# Fitting a helical minibinder to a bacterial N-acetyltransferase

How can one surface cover greasy side chains and also satisfy the polar groups between them? This site on a bacterial N-acetyltransferase mixes hydrophobic residues with hydroxyls, charges and exposed backbone, and burying a polar group without a partner generally costs energy. Every structure and outcome here is computed, and none comes from an experiment.

Target sequence: MGKIIDNTIARRFEMDLEGQIVFANYRIDQNILFINYVESPPELRGTGAAGKLMEGIMGIAKERSYKVVPICSYAVSWIRRHEEYQSLLV

Starting binder, 88 residues: SSPADRWWARVTRELRRLQRGLIREAIRQLREGPPSLRAEYRQELRHAADNLDGNRRLDREAGGISEEEDREARAAVREARRVLREYQ

At the start, binder helix 1 lays W7 and W8 against target L89, and L15 against target I71. On helix 2, H47 meets target Y37, while N51 and N55 gather around target S73.

Each mutant is made from, and compared with, the best design so far, called the template. Target residues are always marked as such, and all others belong to the binder.

## Q19F

What happens when a glutamine on helix 1 becomes phenylalanine?

Prediction: Q19F is expected to be neutral. Glutamine only grazes target I71, whereas the ring rests against it. Elsewhere, D5 gains a salt bridge to target R80 and L58 reaches target S73, but N51 loses its packing with target C72. These shifts may cancel, and the template stays.

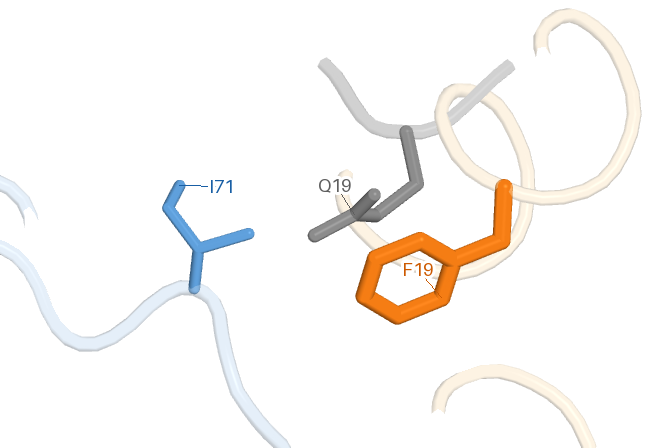
Q19F beside target I71, with the old side chain gray, the new one orange and target residues blue. Only one of the repeated predictions is pictured each time, with dashes for its possible hydrogen bonds; the discussion ignores those that don't recur across predictions.

## H47S/D50A/N55P

How does helix 2 respond to a serine, an alanine and a proline?

Prediction: Computed binding goes down. In the template, H47 lies against target Y37, D50 brushes it, and N55 meets target S73. The mutant cannot be placed reliably. Proline may disturb the helix, but its effect cannot be separated from the other changes.

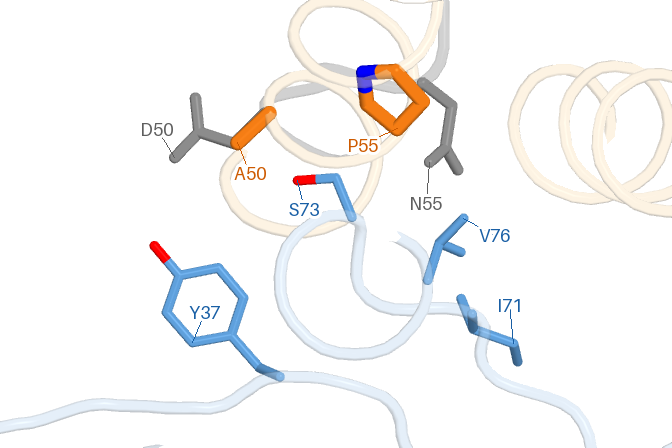
N55P and D50A laid onto the template's pose, with target Y37, I71, S73 and V76.

## N51L

What follows from exchanging this helix 2 asparagine for the similarly sized leucine?

Prediction: N51L is predicted to be deleterious. N51 hydrogen-bonds to the backbone of target N36 and S73 and touches target C72. Leucine's side chain cannot form such bonds, which may explain why no dependable binding arrangement emerges.

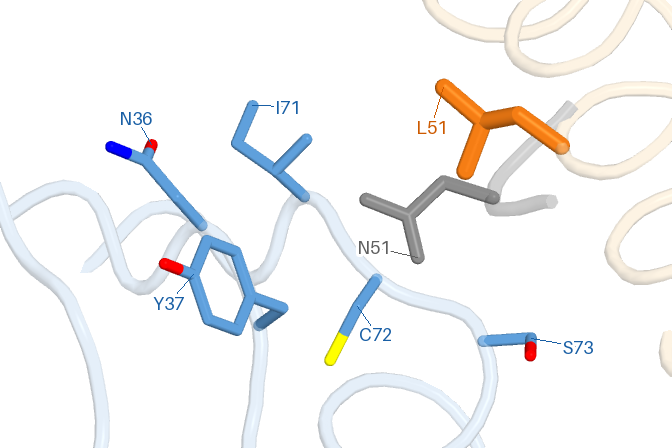
N51L among target N36, Y37, I71, C72 and S73.

## N51V

And what about the smaller, branched valine at the same position?

Prediction: This mutant is also less likely to bind, by the model. Its position on the target is again uncertain. With two nonpolar shapes faring alike, the missing amide is a likelier cause than size.

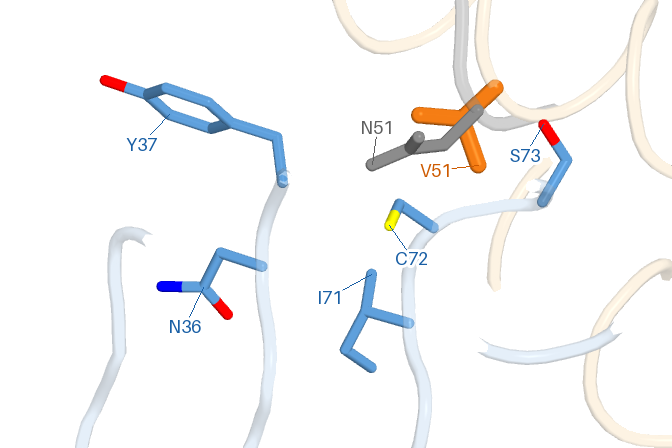
N51V with target N36, Y37, I71, C72 and S73.

## W7F/D50E/N51M

Suppose a flexible methionine takes position 51, alongside a smaller ring at 7 and a longer acid at 50?

Prediction: Modelled affinity decreases. The changes alter residues that met target L89, grazed target Y37 and bonded to the target backbone, and the new contacts cannot be trusted. Losing the amide at 51 fits the previous two results, though W7F and D50E may contribute.

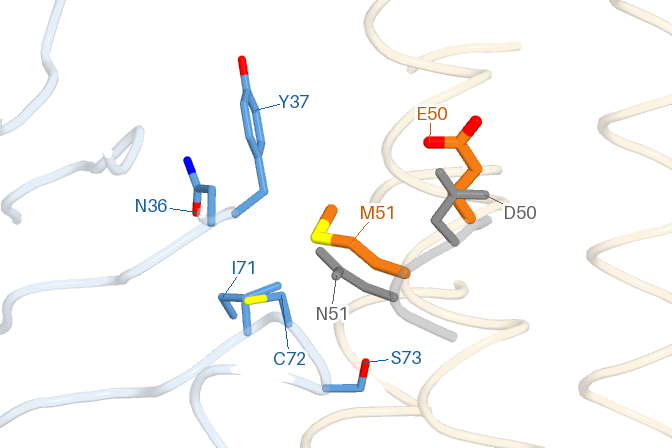
N51M and D50E near target N36, Y37, I71, C72 and S73.

## L58F

What does an aromatic ring do in place of this helix 2 leucine?

Prediction: Computed binding is essentially unchanged. Leucine contacts target V76 and S77, while phenylalanine contacts target S77 and R80. One patch seems to be traded for another, and the starting design remains the template.

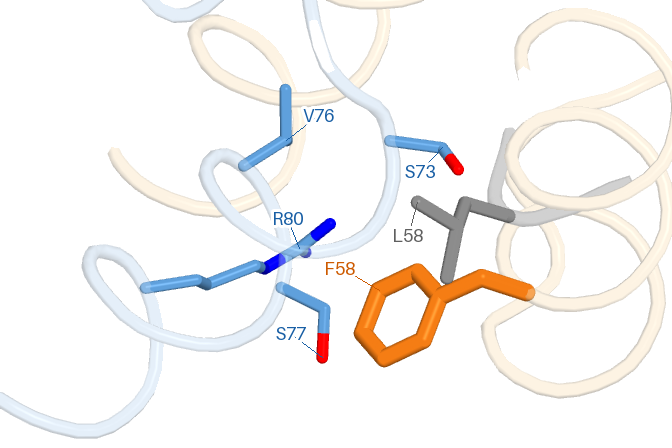
L58F beside target S73, V76, S77 and R80.

## G54D

What happens when a glycine in helix 2 acquires a short acidic side chain?

Prediction: Predicted affinity increases greatly. Glycine scarcely reaches target S73, but aspartate sits against it and forms a hydrogen bond. N51 adds a bond to the same serine, L22 meets target I71 and W7 meets target Q86, while W8 leaves target I79 and L58 eases off target S77.

A carboxylate is a natural partner for a hydroxyl, and replacing glycine may also steady the helix. G54D is carried forward.

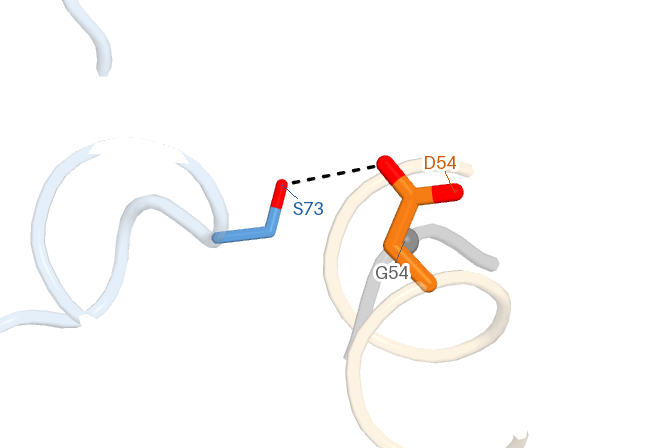
G54D next to target S73.

## W8K/L15H/L18K

How does helix 1 fare with two lysines and a histidine?

Prediction: The combination is predicted to be strongly deleterious. In the template, W8 spreads across target V76, R80, Q86 and L89, with L15 on target P70 and L18 on target I71. The mutant finds no convincing placement, probably because polar side chains suit this largely hydrophobic strip poorly.

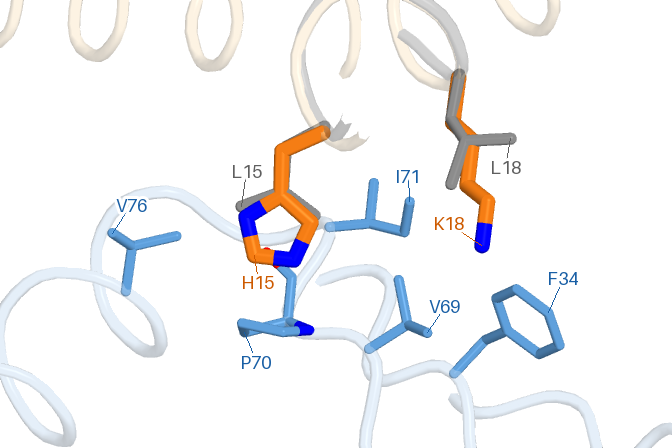
L18K and L15H laid onto the template's pose, with target F34, V69, P70, I71 and V76.

## L22V/Q43D/L58K

What is the net effect of a shorter side chain on helix 1 and two new charges on helix 2?

Prediction: Binding becomes less likely, by the model. K58 forms a hydrogen bond to target S77, which leucine only skimmed, but V22 loses leucine's hold on target I71. Position 43 swaps a faint contact with target E39 for one with target Y37, and W8 leaves target Q86. The lost packing may outweigh the new bond.

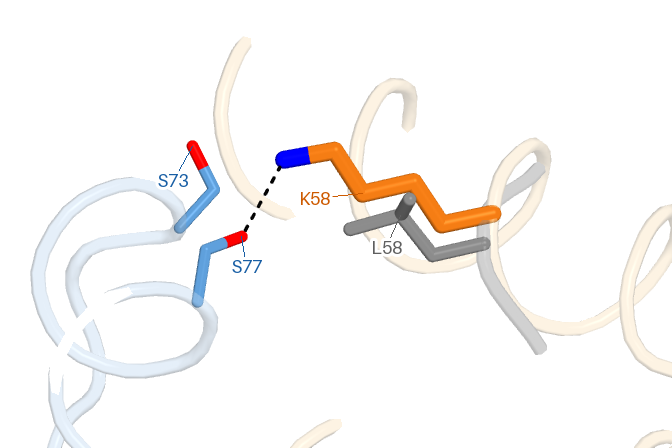
L58K beside target S73 and S77.

## N55H

How does histidine compare with asparagine at this helix 2 position?

Prediction: Computed binding goes down sharply. H55 keeps the contact with target S73, adds target V76 and bonds to the backbone of target I71. However, L22 loses target I71, and N51 loses a hydrogen bond to target S73. The ring may make its contacts at the expense of the wider fit.

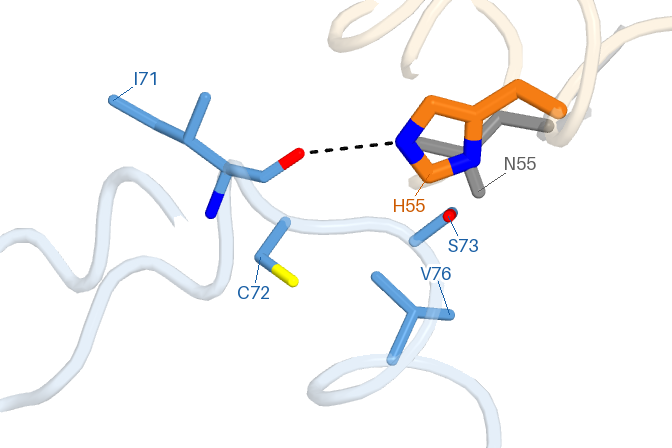
N55H among target I71, C72, S73 and V76.

## H47V

What if valine replaces the histidine on helix 2?

Prediction: H47V is much less likely to bind, by the model. Histidine leans on target Y37, whereas valine makes no lasting contact with the target. It is probably too short to reach the tyrosine ring.

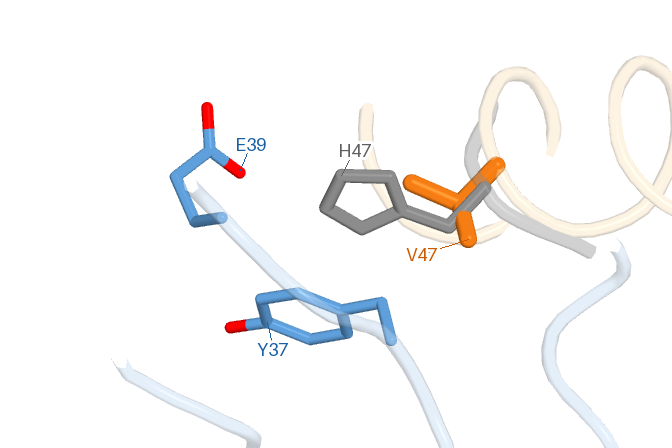
H47V near target Y37 and E39.

## Q19I

What does isoleucine do at position 19 on helix 1?

Prediction: The change is predicted to be neutral. In this template, Q19 hydrogen-bonds to the backbone of target I71, which isoleucine merely brushes. That bond apparently adds little, and the template keeps Q19.

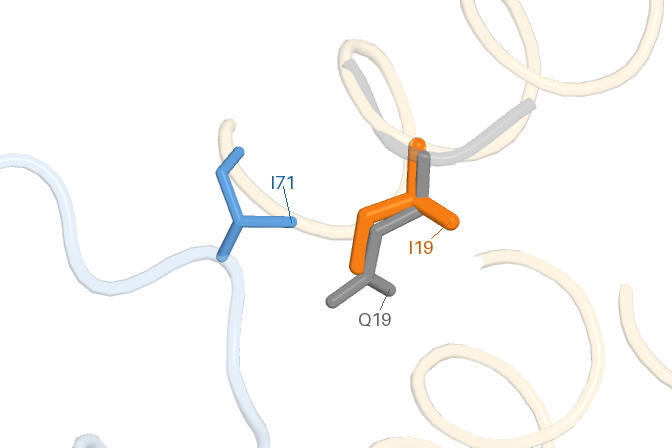
Q19I beside target I71.

## D54E

What happens if the acid at position 54 grows by one carbon?

Prediction: Predicted affinity decreases. Glutamate still touches target S73 but lacks aspartate's hydrogen bond. Since the charge is the same, reach and geometry are the likely difference.

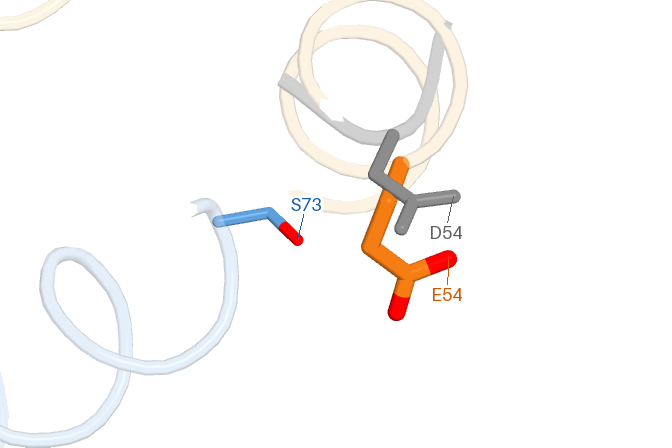
D54E next to target S73.

## V11Y/H47R/A76L

How does the binder fare with a larger side chain on each of its three helices?

Prediction: Together, the changes are predicted to be beneficial. V11 hardly reached target L89, but Y11 nestles against target P70, L89 and V90 and bonds to the backbone of the last. R47 keeps histidine's packing with target Y37, adding a hydrogen bond to it and a salt bridge to target E39.

Position 76, on helix 3, has no stable target contact before or after. W7 loses target Q86, and N51 loses a bond to target S73. Y11 and R47 are plausible contributors, but neither is tested alone. All three changes join G54D in the template.

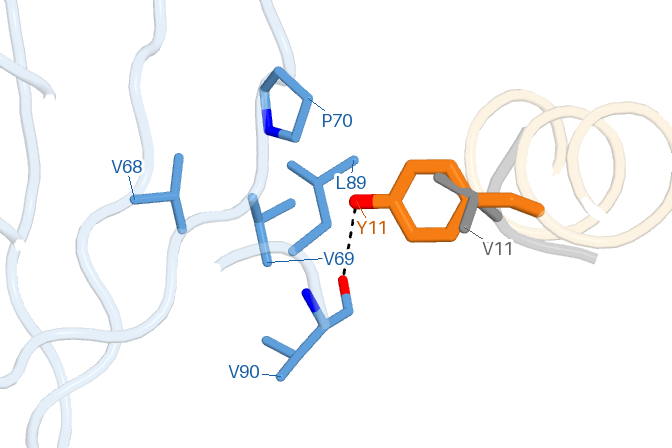
V11Y with target V68, V69, P70, L89 and V90.

## Y11W/R47K/N55L

What follows from a bigger ring at 11, a different base at 47 and leucine at 55?

Prediction: Modelled affinity decreases steeply. W11 contacts target V69 and P70, giving up target L89 and V90 along with the backbone bond. K47 still touches target Y37 and bonds to target N25, but loses both of arginine's polar links. L55 stays against target S73.

Q19 and L22 also lose their contacts with target I71. New contacts from D5 to target R80 and from W8 to target V76 apparently do not compensate.

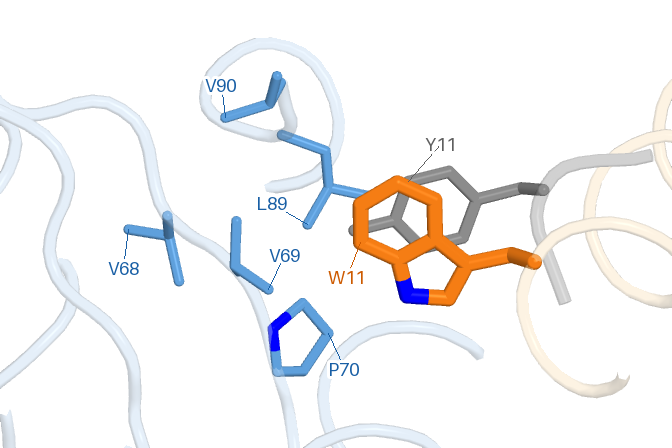
Y11W with target V68, V69, P70, L89 and V90.

## W7F/Y11M/D54S

What about smaller side chains at positions 7, 11 and 54?

Prediction: By the model, this mutant is far less likely to bind. Its placement is too uncertain to read. The changes replace two rings that cover target L89, removing the hydroxyl at 11, and take away the carboxylate beside target S73. Any of these could matter.

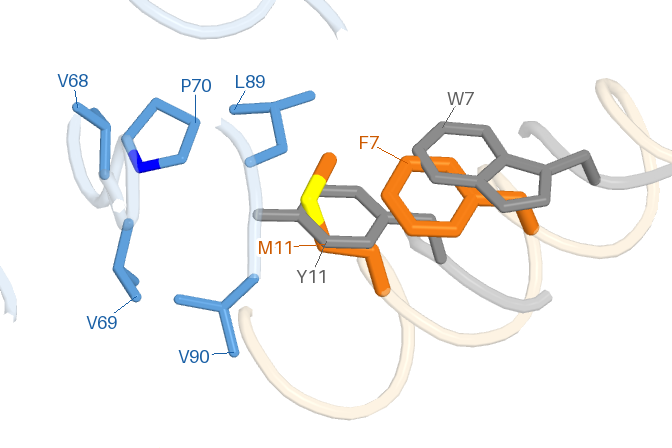
Y11M and W7F near target V68, V69, P70, L89 and V90.

## N55H on the V11Y/H47R/G54D/A76L template

What does histidine at position 55 do in the present template?

Prediction: Computed binding goes up, and the change is kept. H55 rests against target S73, as asparagine did. L15 gains target V76 and N51 regains its hydrogen bond to target S73, while D54 loses both its bond and its packing there.

The same change was predicted to be strongly deleterious earlier, so its effect depends on the surrounding sequence. N51's bond follows the outcome in both cases, but V11Y/H47R/A76L improved while losing it, so the contacts explain the reversal only partly.

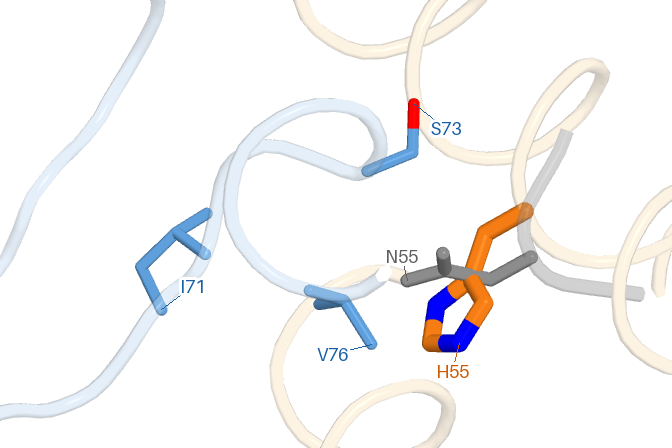
N55H beside target I71, S73 and V76.

## The resulting design

The best design overall carries V11Y/H47R/G54D/N55H/A76L. Its predicted binding is far better than that of the start, and its interface is modelled with confidence.

Final sequence: SSPADRWWARYTRELRRLQRGLIREAIRQLREGPPSLRAEYRQELRRAADNLDDHRRLDREAGGISEEEDREARALVREARRVLREYQ

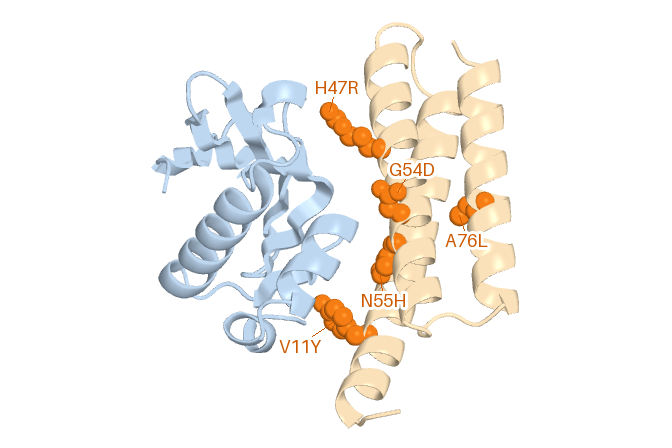
The whole final complex, with the target pale blue, the binder pale orange and side chains that differ from the start as orange spheres.

## What this target wants from a binder

On helix 1, the predictions favor a hydrophobic face: W7 and W8 around target L89, and L15, L18 and L22 along target P70, I71 and V76. Tyrosine at 11 offers both a ring and a hydrogen bond to the backbone of target V90. Support for these residues comes from contacts and combined changes. Position 19 is tolerant.

On helix 2, they favor well-placed polar groups: arginine at 47 for target Y37 and E39, asparagine at 51 for the backbone around target S73, and aspartate over glycine or glutamate at 54, although its direct contact is absent from the final model. Histidine at 55 is favored only with V11Y/H47R/A76L present. Position 58 accepts leucine or phenylalanine in the starting design.

The predictions argue against nonpolar residues at 51 and valine at 47 and, less directly, against proline in helix 2 or charges on the hydrophobic face of helix 1. They also favor judging each new contact by what happens across the rest of the interface.